The binder covered a mixed surface on Serine/threonine kinase 19 from Mesangiospermae, spanning the N-terminal helix, adjoining loops and strands, and a helical patch of charged and hydrophobic side chains. All structures and binding outcomes were computed, and none was tested experimentally.

Target: MFFEDYIKQLAMAVKNFVSGNQHDLQVFEWFKKHVLESKLDVSIDHQELCMLLSVGGEVKDADVTLLLNAGLLTRQMIDPNMYWFAIPNIGSVLKGLSQGRKELLSYLNRRKYKEMLLAPLEKKRLRLSALDMRFHLRDLIGSGHLKVMQTPSGMLVRISND

Starting binder: MSELEEAVKEFKRKTGDPNAHLVLVFYDMVQDAVKEKGSEEAIDILREASDKVIELLRSVKPGDDAEEVIQRVAQIYLRARERIKSQ

Predicted complex (target, then binder):
């Protein structure tokens, strides 16, 4: 999911950052081919980054700077020898969180007793969130907005009245 | 109490952020994928992700942007889940 969005971000960076420098274009190709396709983690250390890039050719200090300036990597605050891969669309994940919370709460508020058994509730699909119902249930239970109680029919989820 | 739970509790204490519990919700999301896959590799992926999350949470200072930290936690766990599901 985020990996596909990252590939789109890389393509935009190449399109927007091209200065006519053939070496810079090669660095972006090395990054795609030798770093992204071989590593799916959210972070990479400097030595590993340079080693993977070097499969394509000679790596210069400016090549890592190029990737940083293109917005494909971010230097970690904790360890300057470590980089995060940039987070495409993370703002949309947090928007989906807010929308899914509202959708789930609205769904339960429309019911007569503002409650539903957990098992059938988990099977409901949310239209406005990329996160599934189970995620939002755990979120709202963890924050105290929903209560869970055991009944003879199973676990019951209810809106908390405070 | 697990090491992750302790790190989240301290993160909440330092920042006062009302969404600090989301760290554990993201962990549980990945744990669901681990249980479905049932492989040792999946378990290792979650352990690696959680170690990174714990380190990140412990580095947080009271003035730091808690929302940005939670965004990075989300990235770590969502990619871990993707790695597990792609096996």
């Amino acid at each position: 999911m985020f990996f596909e969005d990252y590939i789109k971000q890389l393509a935009m960076a190449v399109k927007n950052f091209v200065s006519g420098n053939q070496h810079d274009l090669q660095v972006f190709e090395w990054f795609k081919k030798h770093v992204l396709e071989s590593k799916l983690d959210v972070s990479i250390d400097h030595q590993e980054l340079c080693m993977l890039l070097s499969v394509g050719g000679e790596v210069k200090d400016a090549d890592v700077t190029l990737l940083l300036n293109a917005g494909l990597l971010t230097r970690q605050m904790i360890d300057p020898n470590m980089y995060w891969f940039a987070i495409p669309n993370i703002g949309s994940v947090l928007k989906g969180l807010s929308q899914g919370r509202k959708e789930l709460l609205s769904y339960l508020n429309r019911r007569k007793y503002k409650e539903m058994l957990l098992a059938p509730l988990e099977k409901k699909r949310l239209r406005l969130s990329a996160l599934d119902m189970r995620f939002h249930l755990r979120d709202l239970i963890g924050s105290g907005h929903l209560k869970v109680m055991q009944t003879p029919s199973g676990m019951l989820v209810r809106i908390s009245n405070d | 109490m697990s090491e992750l739970e302790e790190a989240v509790k301290e993160f909440k204490r330092k920042t006062g952020d009302p969404n600090a519990h989301l760290v554990l919700v993201f962990y549980d999301m990945v744990q669901d994928a681990v249980k479905e896959k049932g492989s040792e590799e999946a378990i290792d992926i979650l352990r690696e992700a959680s170690d990174k999350v714990i380190e990140l949470l412990r580095s947080v200072k009271p003035g730091d942007d808690a929302e940005e930290v939670i965004q990075r936690v989300a990235q770590i766990y969502l990619r871990a889940r993707e790695r597990i599901k792609s096996q």

Each variant was made from, and compared with, the best design so far, the incumbent.

## Variant 1

L22G+D32Q+Q75I+R83Q was predicted to bind far worse and yielded no reliable pose. In the starting binder, Leu22 had packed against target Leu97, Phe135 and Asp139, and Asp32 had formed salt bridges with target Arg134 and Arg138. Binder Gln75 and Arg83 had touched target Val42 and Leu40, respectively. No single substitution could be blamed.

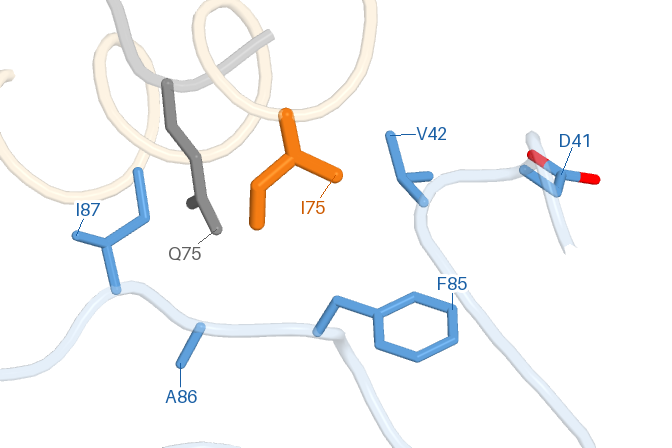
Q75I near target Val42, Phe85 and Ile87, with the old side chain gray, the new one orange and target residues blue. Dashes in these pictures mark polar contacts in a single prediction; only those that persist from model to model count as bonds in the text.

## Variant 2

E55D left predicted binding essentially unchanged, and the incumbent stayed. Neither acid at this helix 3 position made lasting contact with the target.

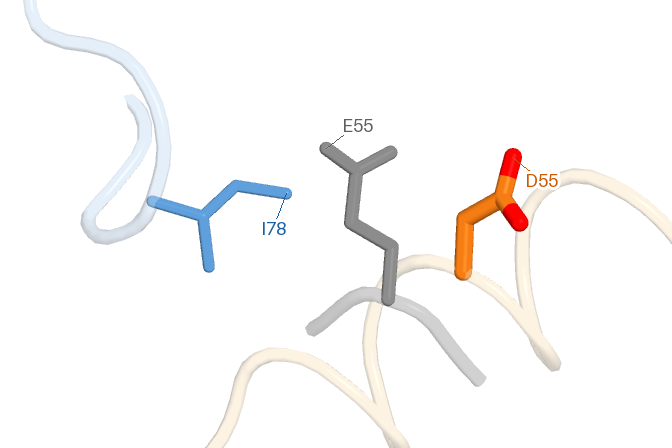
E55D with target Ile78.

## Variant 3

F26V+M29R came out behind in the prediction. Both helix 2 residues had rested on target Phe135. Binder Val26 instead touched target Phe3, while Arg29 paired with target Asp132. The new salt bridge apparently did not repay the lost hydrophobic packing.

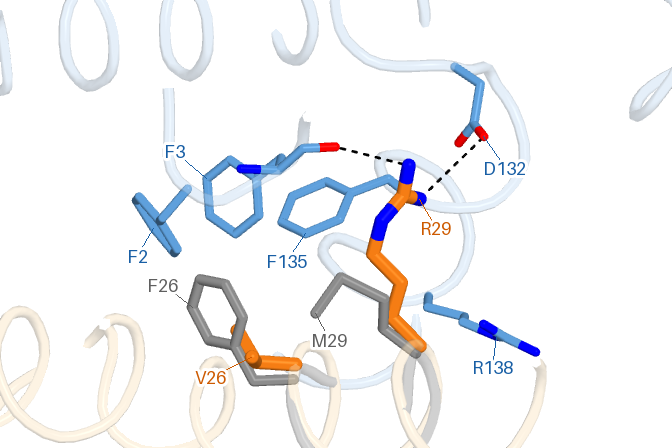
F26V+M29R near target Phe3, Asp132 and Phe135, with the old binder laid onto the new pose.

## Variant 4

V25G+E82W was computed to be unfavorable. Glycine gave up binder Val25's packing on target Phe135, Arg138 and Asp139, and may have weakened helix 2. Binder Trp82 exchanged glutamate's contacts with target Met1 and Phe3 for Ile7, Lys32 and Glu37. The pose shifted, and binder His21 lost contacts with target Asp139 and Gly142.

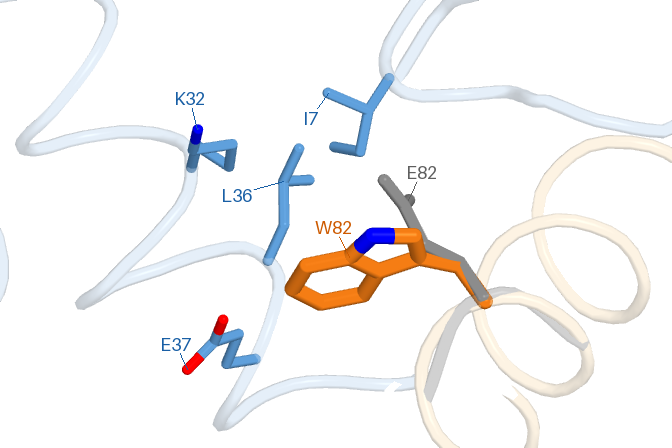
E82W near target Ile7, Lys32 and Glu37, with the old binder laid onto the new pose.

## Variant 5

D32Y alone was predicted to destabilize the complex severely, leaving no dependable pose. A bulky, neutral ring could not reproduce the binder aspartate's salt bridges to target Arg134 and Arg138, which suggested that they anchored helix 2.

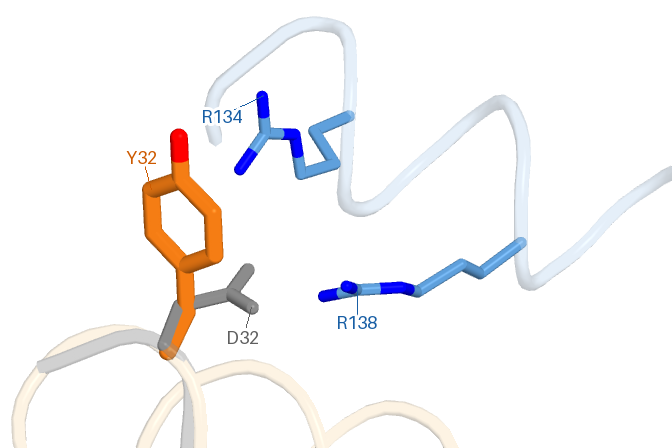
D32Y beside target Arg134 and Arg138, with the variant laid onto the earlier design's pose.

## Variant 6

M29E+R81G was predicted to improve binding and became the incumbent. Binder Glu29 kept methionine's packing on target Phe135, adding a salt bridge to Arg138 and a hydrogen bond to the Phe2 backbone. These gains plausibly outweighed its proximity to the like-charged target Asp132. Binder position 81 only grazed the target before and after, although its contribution was not isolated.

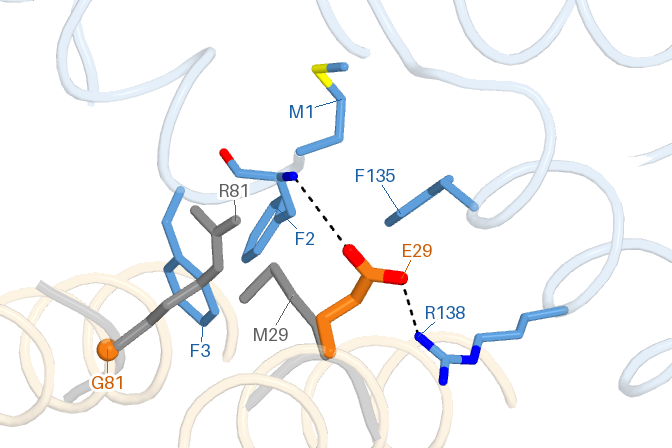
M29E+R81G near target Phe2, Phe135 and Arg138, with the old binder laid onto the new pose.

## Variant 7

With Y77W+R79N, predicted binding was greatly impaired. In helix 4, binder Arg79 had lain against target Leu36, Leu40 and Phe85 and hydrogen-bonded to the backbones of Lys39 and Asp41. The shorter asparagine retained only Leu36 and Lys39. Binder Trp77 packed on target Phe3, which tyrosine had merely brushed, but this probably could not offset the lost reach.

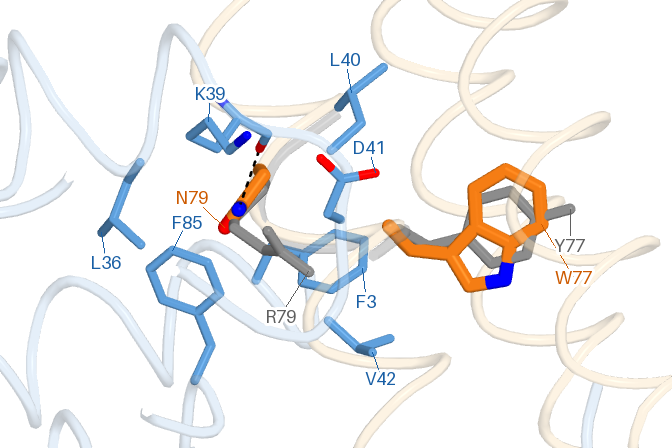
Y77W+R79N near target Phe3, Leu36, Lys39, Leu40 and Asp41.

## Variant 8

V25A+Q75H+R79W+A80S fell far behind in the prediction. Binder Ala25 kept target Phe135 but lost Arg138, and His75 hydrogen-bonded to the backbone of target Phe85 instead of Ala86. Binder Trp79 reached target Tyr6, Val42 and Ile87 but abandoned Leu36, Lys39 and Leu40, while Ser80 lost alanine's faint contact with Leu40. The pose moved, so the cost may have been spread across the interface.

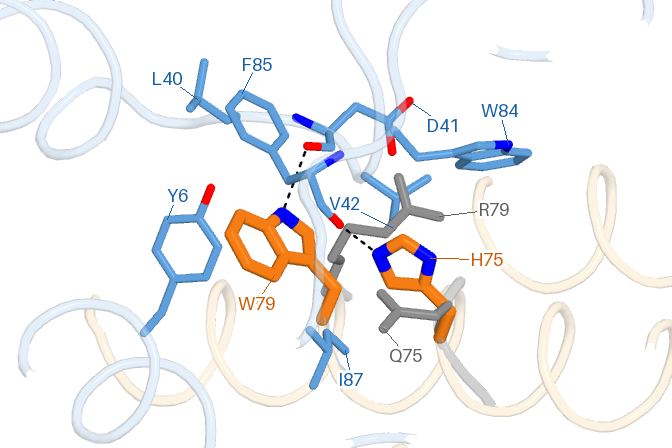
Q75H+R79W near target Tyr6, Leu40, Phe85 and Ile87, with the old binder laid onto the new pose.

## Variant 9

D32S was computed to be strongly unfavorable. A hydrogen bond from binder Ser32 to target Arg138 replaced the salt bridges to Arg134 and Arg138. Since small serine and large tyrosine both fared badly here, the missing negative charge was a likelier cause than size.

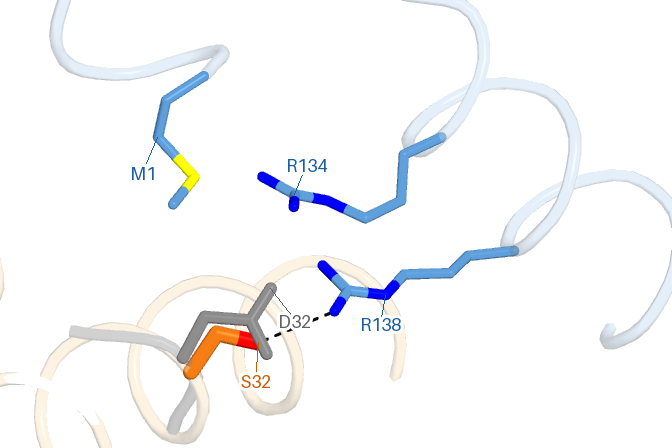
D32S near target Met1, Arg134 and Arg138.

## Variant 10

L56F came out ahead in the prediction and was carried forward. The binder leucine in helix 3 had scarcely reached target Val42, whereas phenylalanine packed against both Val42 and Trp84. The larger ring presumably buried more hydrophobic surface, outweighing the loss of binder Glu29's hydrogen bond to target Phe2.

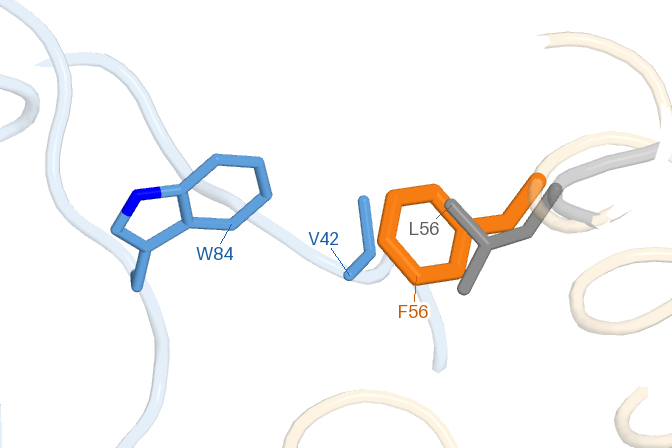
L56F with target Val42 and Trp84.

## Variant 11

E29W+I76S was predicted to bind worse. Binder Trp29 touched target Phe3 but gave up glutamate's packing on Phe135 and salt bridge to Arg138. Binder Ser76 traded isoleucine's contact with target Val42 for a hydrogen bond to the Leu40 backbone. Either exchange could have been responsible.

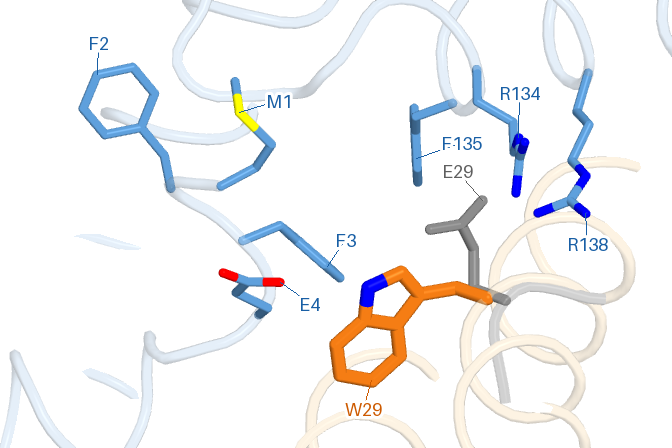
E29W near target Phe3, Phe135 and Arg138.

## Variant 12

D17N+D28E+E82L+K85E was predicted to stabilize the complex, and all four substitutions were retained. Binder Glu28, longer than aspartate, added a salt bridge to its packing on target Arg138. Binder Leu82 contacted target Tyr6, Ile7 and Leu36, a hydrophobic patch where glutamate had touched only Ile7. Binder Glu85 settled on target Phe3, which lysine had only grazed, and loop position 17 still made no persistent contact. Positions 28 and 82 offered plausible explanations, but neither was tested alone.

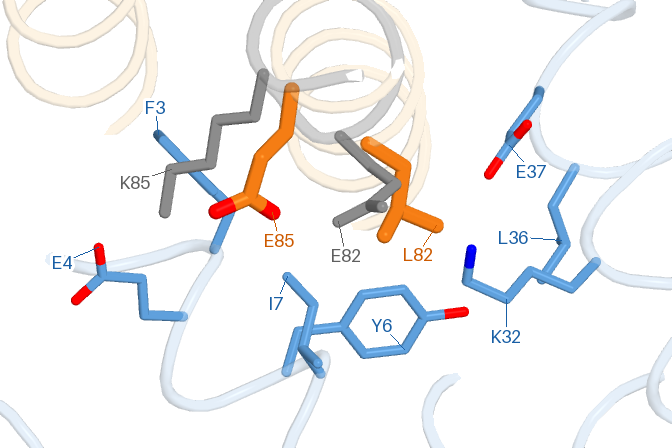
E82L+K85E near target Phe3, Tyr6, Ile7 and Leu36.

## Variant 13

I45M made no appreciable difference to predicted binding and was not kept. Both side chains at this helix 3 position only skimmed target Leu40. Binder Arg83 lost its contacts with target Ser38 at no evident cost.

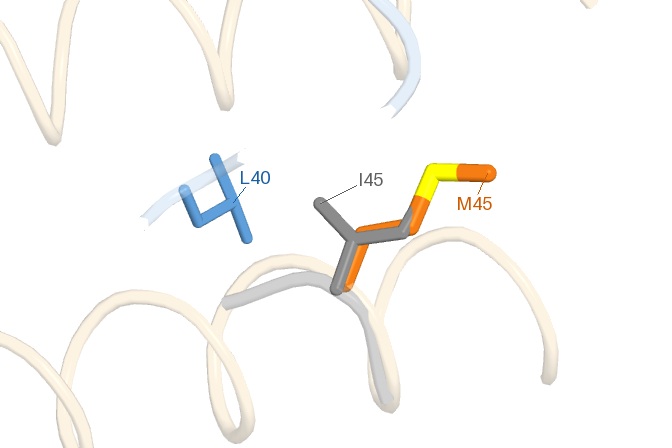
I45M with target Leu40.

## Variant 14

F26T+Q75Y was predicted to impair binding. Binder Phe26 had packed on target Phe2 and Phe135, whereas the small, polar threonine held neither. Binder Tyr75 preserved packing on target Phe85, Ala86 and Ile87 but lacked glutamine's hydrogen bonds to Tyr6 and the Ala86 backbone. Both losses may have mattered.

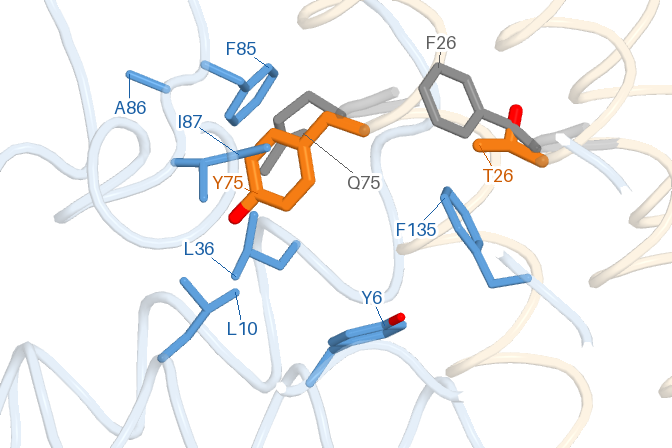
F26T+Q75Y near target Tyr6, Phe85, Ala86, Ile87 and Phe135.

## Variant 15

F26Y+S86M came out level in the prediction, so the incumbent stood. Binder Tyr26 maintained the packing on target Phe2 and Phe135, consistent with a preference for an aromatic ring. Binder Met86 lay against target Glu37, which serine had hardly reached, without apparent benefit.

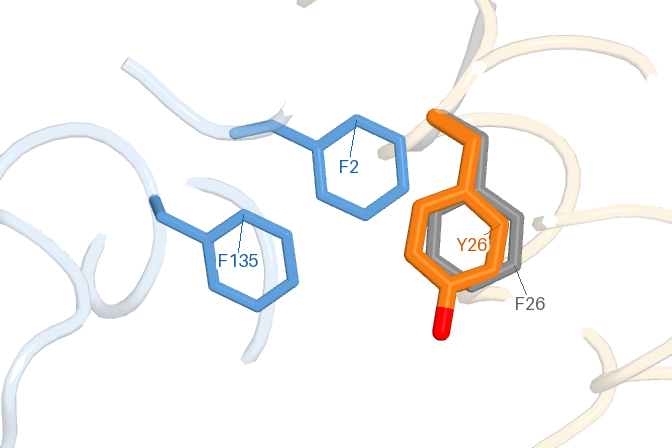
F26Y with target Phe2 and Phe135.

## Variant 16

Y77F was computed to be roughly neutral and was not adopted. Either ring in helix 4 made only glancing contact with target Phe2, so the hydroxyl appeared dispensable.

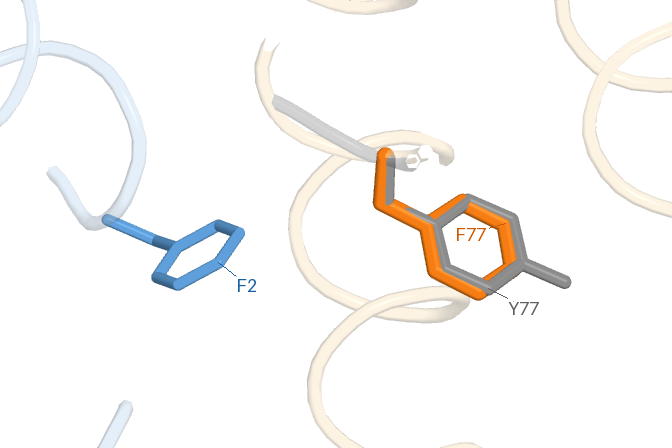
Y77F with target Phe2.

## Best design and target preferences

The best design was variant 12, carrying D17N+D28E+M29E+L56F+R81G+E82L+K85E. It was predicted to bind far better than the starting binder, and its interface was modelled with confidence.

Final binder: MSELEEAVKEFKRKTGNPNAHLVLVFYEEVQDAVKEKGSEEAIDILREASDKVIEFLRSVKPGDDAEEVIQRVAQIYLRAGLRIESQ

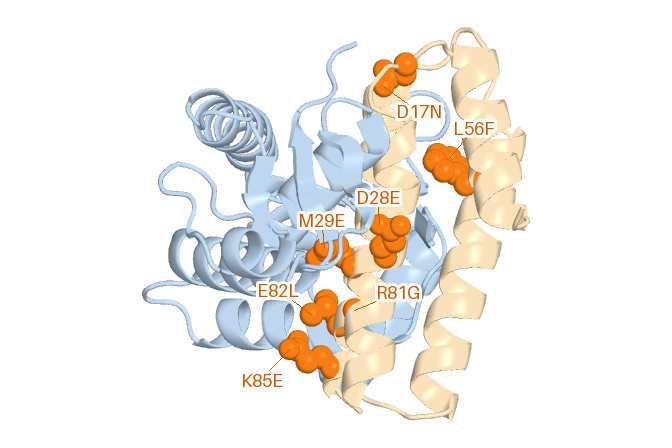
The final complex, with the target pale blue, the binder pale orange and side chains that differ from the start as orange spheres.

The predictions favored acidic side chains on binder helix 2 facing target Arg134 and Arg138. The clearest evidence was for binder Asp32, supported by Glu28 and Glu29 from combined substitutions. They also favored hydrophobic coverage: Phe56 against target Val42 and Trp84, shown in isolation, and, less directly, Val25 on target Phe135, Phe or Tyr26 on target Phe2 and Phe135, and Leu82 on target Tyr6, Ile7 and Leu36.

On binder helix 4, Gln75 and Arg79 appeared to suit the target's exposed loop backbone by combining packing with hydrogen bonds. Binder His21, hydrogen-bonded to target Asp139, also contributed contacts but was never varied, while conservative changes at peripheral positions 45, 55 and 77 mattered little.

The predictions argued most directly against removing the charge at binder position 32. Variants that shrank the hydrophobic side chains at 22, 25, 26 or 76, placed arginine or tryptophan at 29, or replaced Gln75 or Arg79 were also disfavored, although each carried other substitutions.